# Side-chain swaps in a minibinder for a Gp6-like connector protein

The target is the Gp6-like head-tail connector protein from Eubacteriales.

Target sequence: MVEFAFYRDVYGGDSVPEGEFRAYARDASAHLERYKRIYSVTPTAENSEQMALCAMIDALYYFDWVRSGGAAASVSVGSVSSSRAQGVQPDLSPAAQNRELYRCAQLYLDIYRGTERGW

Starting binder sequence: MRELLRFLRLLIEAAATAESAQYAAFLFGGAFRFARRLRARVRSEEDRRELERLERLARRRKRESERRFGVRLHPQ

Predicted structure:
């Protein structure tokens, strides 16, 4: 489990408020533990697991934030307002979210999904 | 420090390949904030030059993403 102080002071996260952090950290930890059960997961450095968890926490927050309508100001189409921006809508499906969580973990952890050849 | 610069580079590449403009803006925002925090901690001239290189890379990748999506990105 990663602590908010690490998130704020080492990872440098500033998206997730302190009051919401523990719930996201619990969810991110559950996903990472699932990867460890299914795959071969190797840290690349001492803090790489904590960094991976922080990235996953930010991703979880991002998806919730967008689902609640919070991201509307993050892009603009010059003076043209609405219909062209349609192509910028994120994929909010569970599959897209799971894919991004895995990608976040891979930034910091070596994850091997292949099967070693049995002898 | 070198390890954190590697992580910053990975974040920039993740932002550059984001599948949506909104997620790209989110990730570039994180990358620029991370770079500012590392600038306060960098100790060697070699690491400082690498950080500056990564900051330039992030700005270039952001412009490329804006062109690709046809929008302006407003990283926070």
């Amino acid at each position: 489990m990663v602590e908010f102080a690490f998130y704020r002071d080492v990872y440098g996260g500033d998206s997730v408020p302190e009051g919401e952090f523990r719930a996201y950290a619990r969810d991110a930890s559950a996903h990472l533990e699932r990867y460890k059960r299914i795959y071969s997961v190797t840290p690349t450095a001492e803090n790489s697991e904590q960094m991976a968890l922080c990235a996953m926490i930010d991703a979880l927050y991002y998806f919730d934030w967008v689902r609640s309508g919070g991201a509307a100001a993050s892009v603009s189409v010059g003076s043209v307002s609405s219909s062209r921006a349609q192509g910028v809508q994120p994929d909010l499906s569970p599959a897209a979210q799971n894919r991004e969580l895995y990608r976040c973990a891979q930034l910091y952890l070596d994850i091997y999904r292949g099967t070693e050849r049995g002898w | 420090m070198r390890e954190l610069l590697r992580f910053l580079r990975l974040l920039i590449e993740a932002a550059a390949t984001a599948e949506s403009a909104q997620y790209a803006a989110f990730l570039f925002g994180g990358a620029f904030r991370f770079a500012r925090r590392l600038r306060a901690r960098v100790r060697s001239e070699e690491d400082r030059r690498e950080l500056e290189r990564l900051e330039r890379l992030a700005r270039r990748r952001k412009r490329e993403s804006e062109r690709r999506f046809g929008v302006r990105l407003h990283p926070q």

Every structure and outcome here is a computed prediction, and none comes from a measurement.

1. After the swap Leu73→Ala, is the binder predicted to attach to the target better than before? Result: No, it is predicted to attach less well. Leu73 sits in a binder loop and only grazes target Ser74 and Val75. The alanine variant cannot be placed on the target with any certainty. Such light contacts do not explain the loss, though the leucine may help hold its loop in shape. The starting binder remains the best design so far.

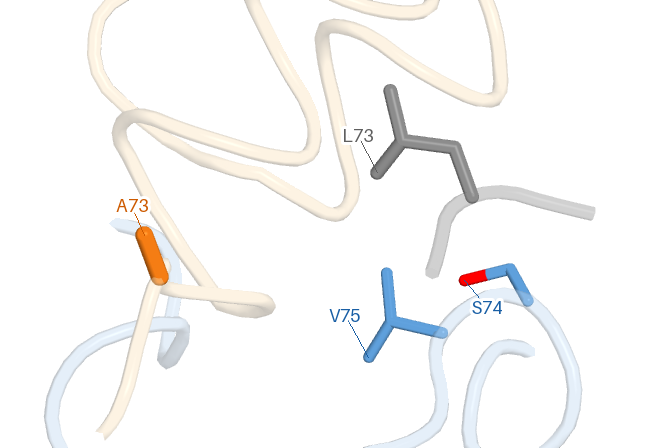
Leu73→Ala near target Ser74 and Val75, with the variant overlaid on the earlier pose, the old side chain in gray, the new one in orange and target residues in blue. These views use one predicted model apiece and draw its polar contacts as dashes; the text goes by what most predictions agree on, which may be fewer bonds.

2. Would Phe7→Asn make the binder better? Result: Probably, yes, and by a large predicted margin. In the binder's first helix, Phe7 rests against target Met51. Asparagine keeps that contact and adds a hydrogen bond to the backbone of target Val10, which suggests that this spot rewards a polar group. Binder Leu11 also meets target Tyr11, while binder Arg37 stops packing against target Gly12. The swap is carried forward.

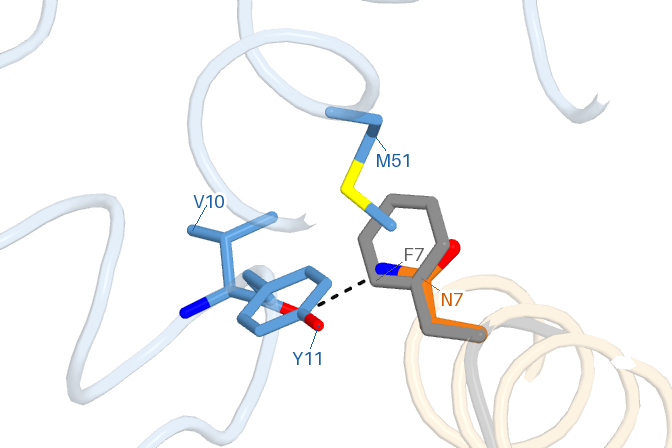
Phe7→Asn beside target Val10, Tyr11 and Met51, with the old binder overlaid on the new pose.

3. Can Arg72→Asn be regarded as beneficial for engaging the target? Result: No, it is predicted to be inconsequential. With either side chain, this binder loop residue makes a backbone-to-backbone hydrogen bond with target Ser76. That bond uses no side-chain atoms, which probably explains the tolerance. Arg72 stays.

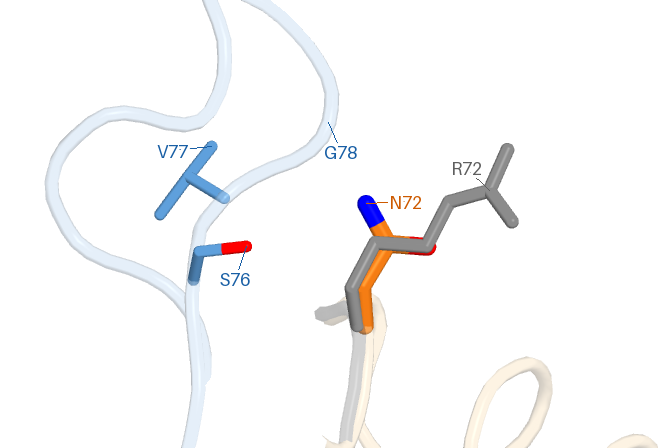
Arg72→Asn alongside target Ser76, Val77 and Gly78.

4. For predicted binding, is the Tyr23→Phe variant an upgrade or a downgrade? Result: An upgrade. Tyr23, in the binder's second helix, lies against target Tyr62 and Glu100, hydrogen-bonding to the first through its backbone and the second through its side chain. Phenylalanine gives up the Glu100 bond, keeps the rest and adds contact with target Ala59 and Cys104. The site may therefore prefer a side chain with no hydroxyl to bury. The backbones of binder Thr17 and Glu19 also gain hydrogen bonds to target Arg103 and Glu100, respectively, although the two negatively charged glutamates come close. This becomes the best design so far.

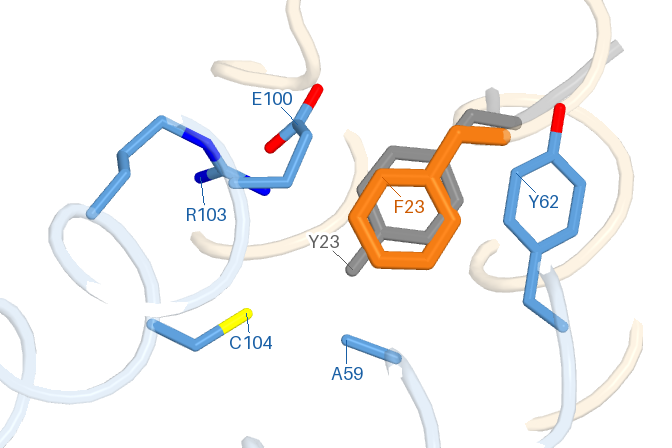
Tyr23→Phe among target Ala59, Tyr62, Glu100, Arg103 and Cys104.

5. Is the binder expected to attach better after Phe34→Met? Result: No, about as before. Phe34, in the binder's second helix, touches target Tyr11 and Gly12, whereas methionine reaches only Gly12. Among other small changes, binder Asn7 trades its hydrogen bond to target Val10 for bonds to target Tyr108 and the backbone of target Tyr11. Gains and losses may cancel, and Phe34 is retained.

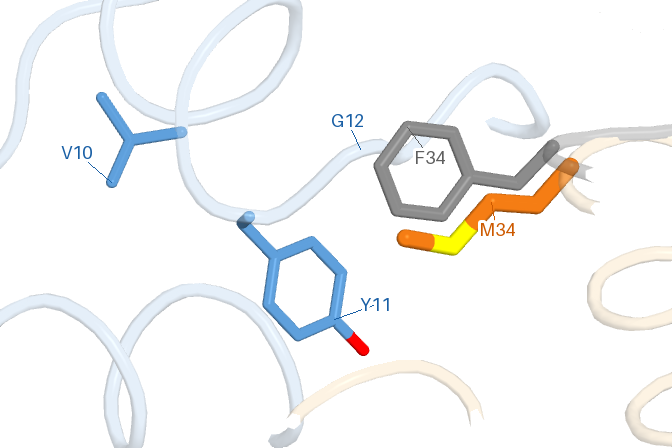
Phe34→Met next to target Val10, Tyr11 and Gly12.

6. Would Gln22→Met improve the binder? Result: Probably not; it looks far worse. From the binder's second helix, Gln22 contacts target Tyr62, Val75, Val88 and Pro90 and hydrogen-bonds to the backbone of target Gly87 and Val88. Methionine has no amide to make those bonds and settles against target Tyr62, Trp65, Val66 and Pro90. The binder shifts, and its Arg72 loses the backbone pairing with target Ser76. The glutamine appears to anchor this target loop, and it stays.

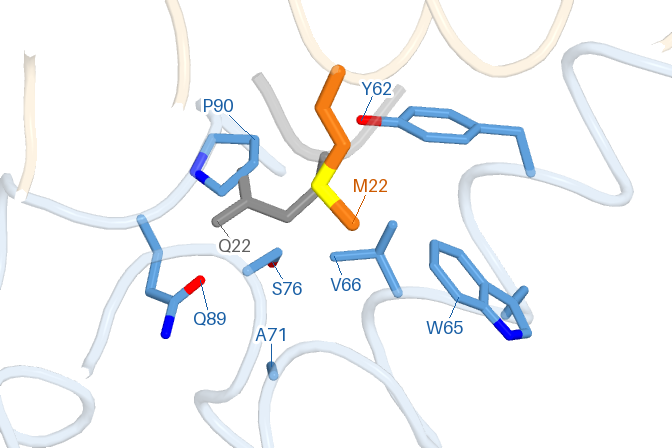
Gln22→Met with target residues including Tyr62, Trp65, Val66 and Pro90.

7. Is Asn7→Ile beneficial for engaging the target? Result: No, it is predicted to be strongly detrimental. Isoleucine at this first-helix position lies against target Val10, Tyr11 and Met51, but the hydrogen bond to the Val10 backbone is gone. Binder Leu4, Gln22 and Phe34 also lose contact with target Val10, Val88 and Tyr11, respectively. Since phenylalanine and isoleucine both fare much worse than asparagine, hydrophobic contact seems a poor substitute for the polar bond. The binder keeps Asn7.

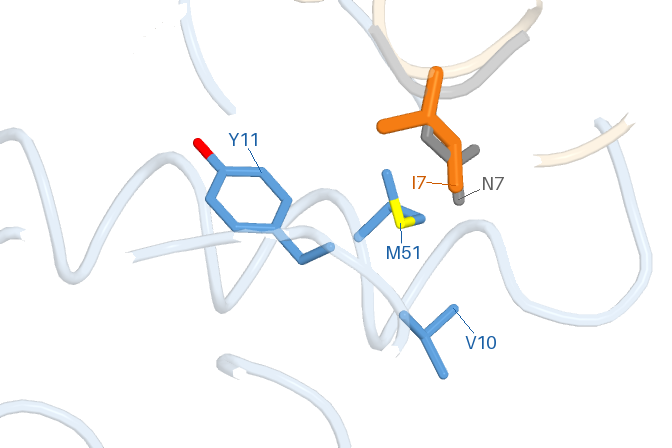
Asn7→Ile beside target Val10, Tyr11 and Met51.

8. For modelled binding, is His74→Arg an upgrade or a downgrade? Result: Neither; a sideways move. In the binder's C-terminal loop, His74 pairs backbone to backbone with target Ser74, touches target Ser74 and Val75, and hydrogen-bonds to target Ser76. Arginine preserves only the Ser74 interactions, and binder Gln22 loses its packing against target Val88. The surviving backbone pairing may be what matters most here. The swap is not kept.

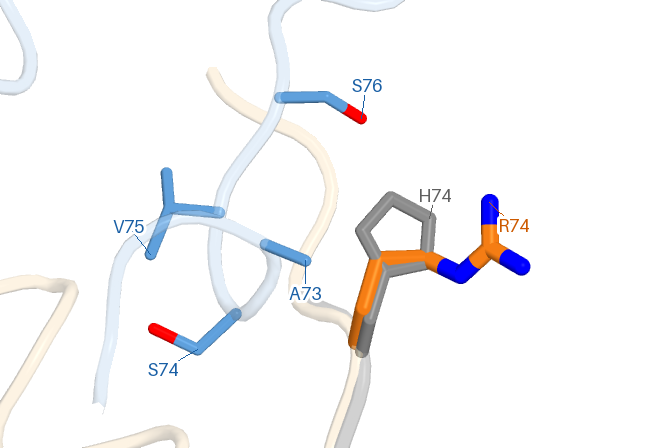
His74→Arg along target Ala73, Ser74, Val75 and Ser76.

9. After Ala14→Asn, does the binder attach better than before? Result: Yes, it is predicted to attach better. Ala14, in the binder's first helix, hardly reaches target Leu107. The longer asparagine rests against that leucine and hydrogen-bonds to target Arg103 through both side chain and backbone. Binder Leu10 gains contact with target Leu107 as well. A small amide seems well suited to bridging the gap and accepting a hydrogen bond from arginine. Asn14 joins Asn7 and Phe23 in the best design so far.

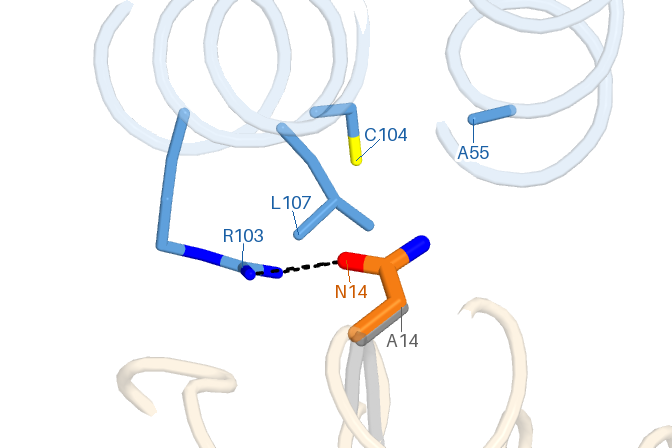
Ala14→Asn near target Ala55, Arg103, Cys104 and Leu107.

10. Would Leu10→Ile make the binder better? Result: Probably not; it looks unchanged. Leu10, in the binder's first helix, lies against target Leu107 and Tyr108. Isoleucine, which branches closer to the backbone, touches only Tyr108, and that hydrophobic contact is apparently enough. Leu10 stays.

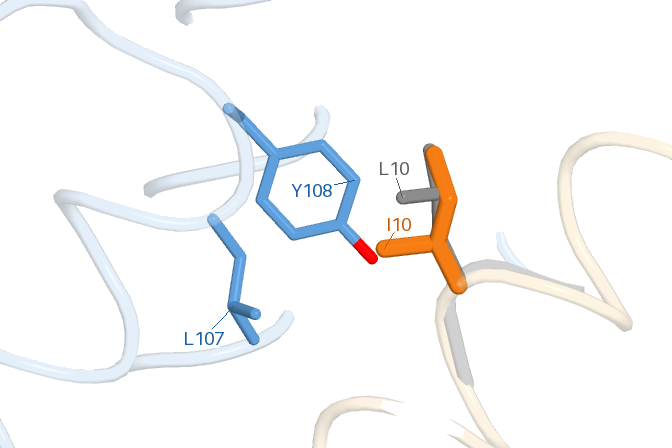
Leu10→Ile beside target Leu107 and Tyr108.

11. Can Phe34→Leu be counted as beneficial for engaging the target? Result: No, its predicted effect is negligible. Both side chains reach from the second helix to target Gly12, so the contact does not seem to need a ring. Binder Asn7 again exchanges its bond to target Val10 for bonds to target Tyr11 and Tyr108, with no evident net benefit. The binder retains Phe34.

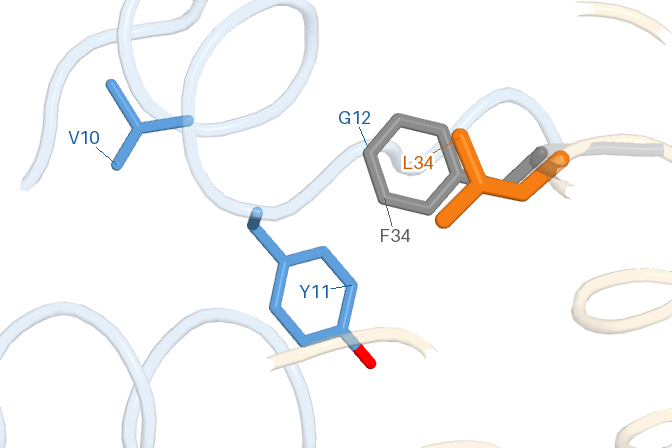
Phe34→Leu next to target Val10, Tyr11 and Gly12.

12. For predicted binding, is the Phe26→Arg variant an upgrade or a downgrade? Result: Neither; it comes out about level. Phe26, in the binder's second helix, spreads across target Ser15, Asp58, Tyr61, Tyr62 and Trp65, while arginine touches only Trp65. Target Tyr62 loses its hydrogen bond with binder Phe23 and gains one with binder Ser20. Binder Arg33 and Arg37 also give up interactions with target Ser15 and Asp14. The contacts do not explain why these losses cost so little. Phe26 stays.

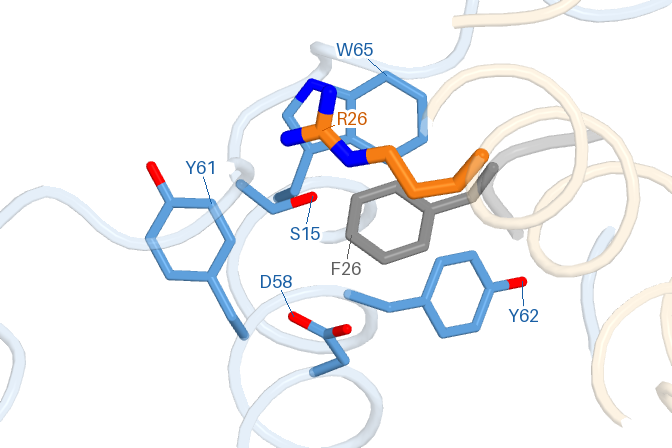
Phe26→Arg among target Ser15, Asp58, Tyr61, Tyr62 and Trp65.

13. With Asn14 now in the binder, is His74→Arg expected to make it attach better? Result: No, about as before. This time the loop arginine keeps the hydrogen bond to target Ser76 along with the backbone pairing and contact at target Ser74, losing only its touch on target Val75. Either side chain seems compatible with the pairing. His74 is retained.

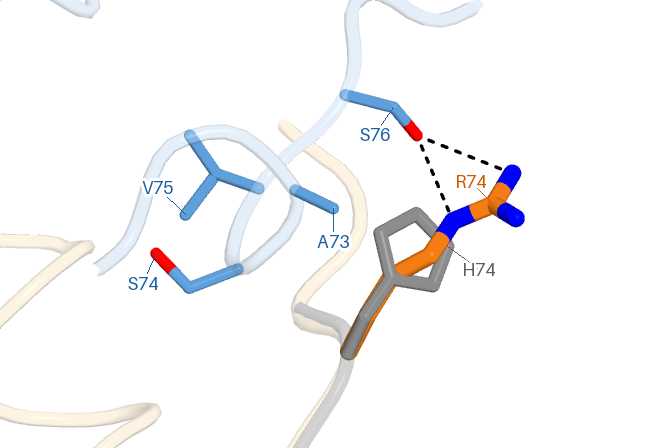
His74→Arg beside target Ala73, Ser74, Val75 and Ser76.

14. Would Phe23→Ile give a better binder? Result: Probably not; the prediction is much the same. At this second-helix position, isoleucine still meets target Tyr62 and Glu100 but loses target Ala59, Cys104 and the backbone hydrogen bond to Tyr62. Binder Glu19 leaves target Glu100 for target Arg103, shedding a hydrogen bond but also a possible charge repulsion. Phenylalanine's edge over tyrosine may thus owe more to being nonpolar than to its extra contacts. The binder keeps Phe23.

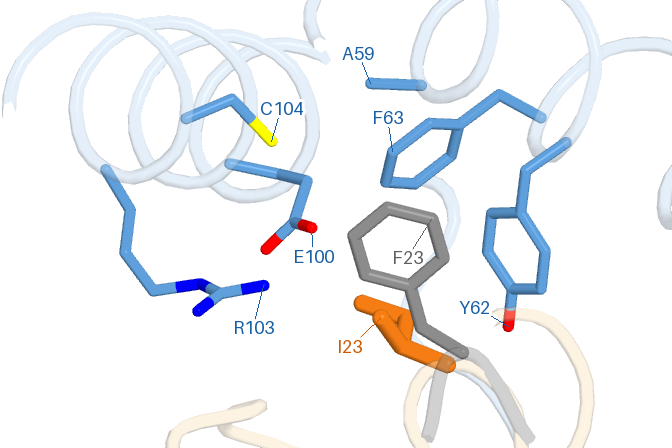
Phe23→Ile with target residues including Ala59, Tyr62, Glu100 and Cys104.

15. Is Phe34→Met beneficial for engaging the target now that the binder carries Asn14? Result: No, it is computed to be inconsequential. Methionine takes over the contact between the second helix and target Gly12, which fits a position that accepts several hydrophobic shapes. The best design so far is unchanged.

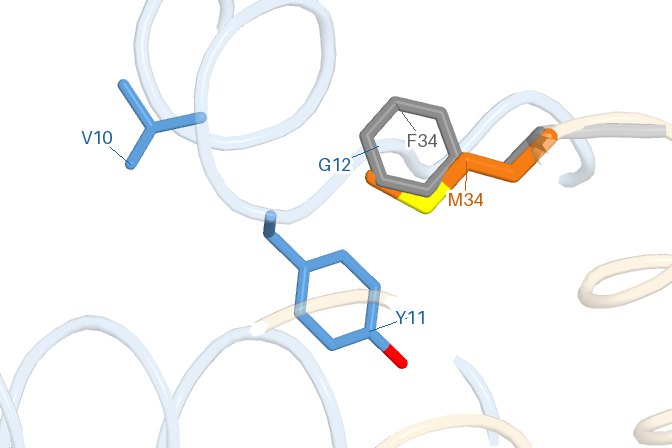
Phe34→Met near target Val10, Tyr11 and Gly12.

16. For modelled binding, is Ala18→Tyr an upgrade or a downgrade? Result: A large downgrade. Ala18, in the loop between the binder's helices, just brushes target Glu100 and Arg103. Tyrosine lies against target Leu107 instead, and the binder moves. New contacts form, but binder Glu3 and Asn7 lose their hydrogen bonds to target Asn47 and Val10, and binder Leu10 leaves target Leu107. The ring probably cannot fit in the earlier arrangement. Ala18 stays.

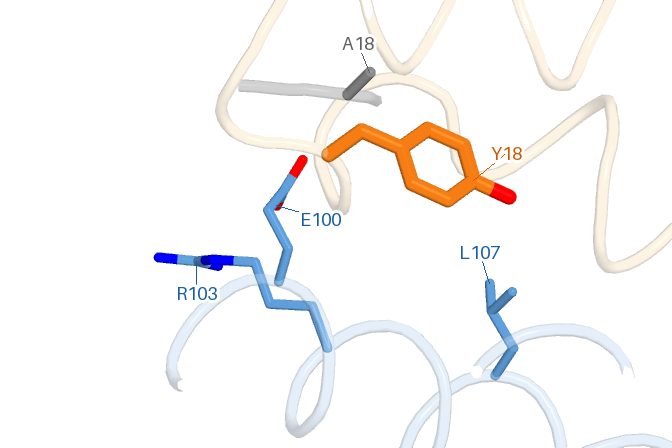
Ala18→Tyr near target Glu100, Arg103 and Leu107.

17. After Ala18→Asp, does the binder attach better? Result: No, it is predicted to attach far less well. Aspartate turns the loop's faint contact with target Arg103 into a salt bridge, but the binder is again displaced. Despite some new hydrogen bonds, binder Asn7 loses its bond to target Val10, and binder Leu10 and Glu13 come off target Leu107. Taken with the tyrosine result, this suggests that the position needs to stay small, even when a larger residue offers a matching charge. The swap is dropped.

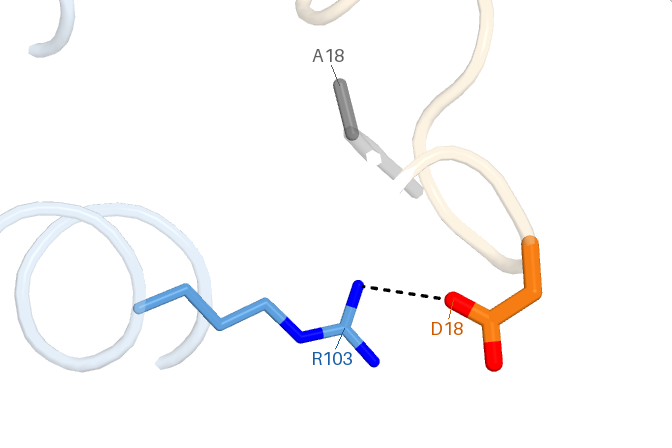
Ala18→Asp beside target Arg103, with the old binder overlaid on the new pose.

18. Would Ala21→Leu make the binder better? Result: Probably not; it looks unchanged. Ala21, early in the binder's second helix, only skims target Val75, and leucine finds no consistent partner. Binder Phe34 regains target Tyr11, while binder Gln22, Ala25 and Arg37 lose interactions with target Val88, Ser74 and Asp14, respectively. The side chain itself seems to contribute little, and Ala21 is retained.

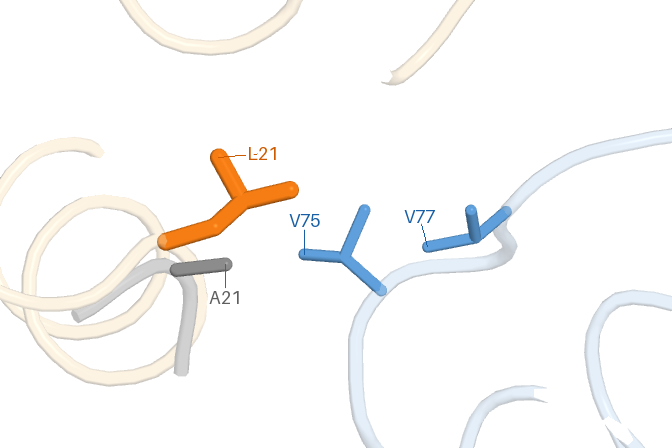
Ala21→Leu near target Val75 and Val77.

The best design overall carries Phe7→Asn + Ala14→Asn + Tyr23→Phe. It is predicted to bind far better than the starting binder, and its interface is modelled with confidence.

Final binder sequence: MRELLRNLRLLIENAATAESAQFAAFLFGGAFRFARRLRARVRSEEDRRELERLERLARRRKRESERRFGVRLHPQ

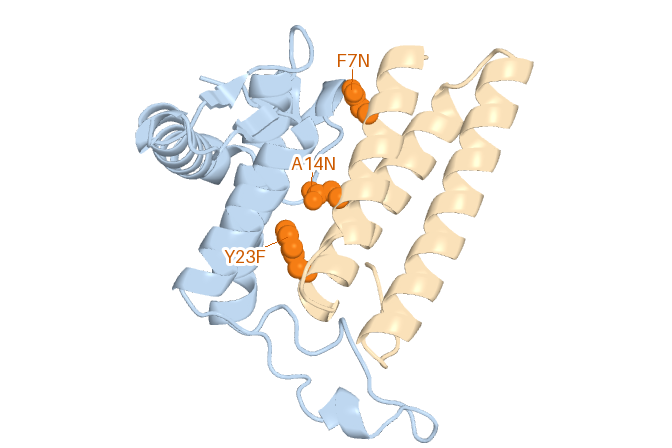
The whole final complex, with the target in pale blue, the binder in pale orange and the side chains that differ from the start as orange spheres.

Against this target, the predictions favor amide side chains at three binder positions. Asn7 reaches the backbone of target Val10, Asn14 engages target Arg103 while resting on target Leu107, and Gln22 holds the target backbone around Val88. At binder position 23, against target Tyr62 and Glu100, they favor a nonpolar residue: phenylalanine does better than tyrosine, and isoleucine about matches phenylalanine.

The binder's C-terminal loop pairs with target Ser74 and Ser76 through its backbone, and the swaps tried at positions 72 and 74 make little predicted difference. The same holds for the hydrophobic alternatives at binder positions 10, 21 and 34, and even for arginine in place of the broadly packed Phe26.

The predictions disfavor replacing binder Asn7 or Gln22 with hydrophobic residues, trimming binder Leu73 to alanine, and enlarging binder Ala18, where a new local contact comes with a shift of the whole binder and a much poorer outcome.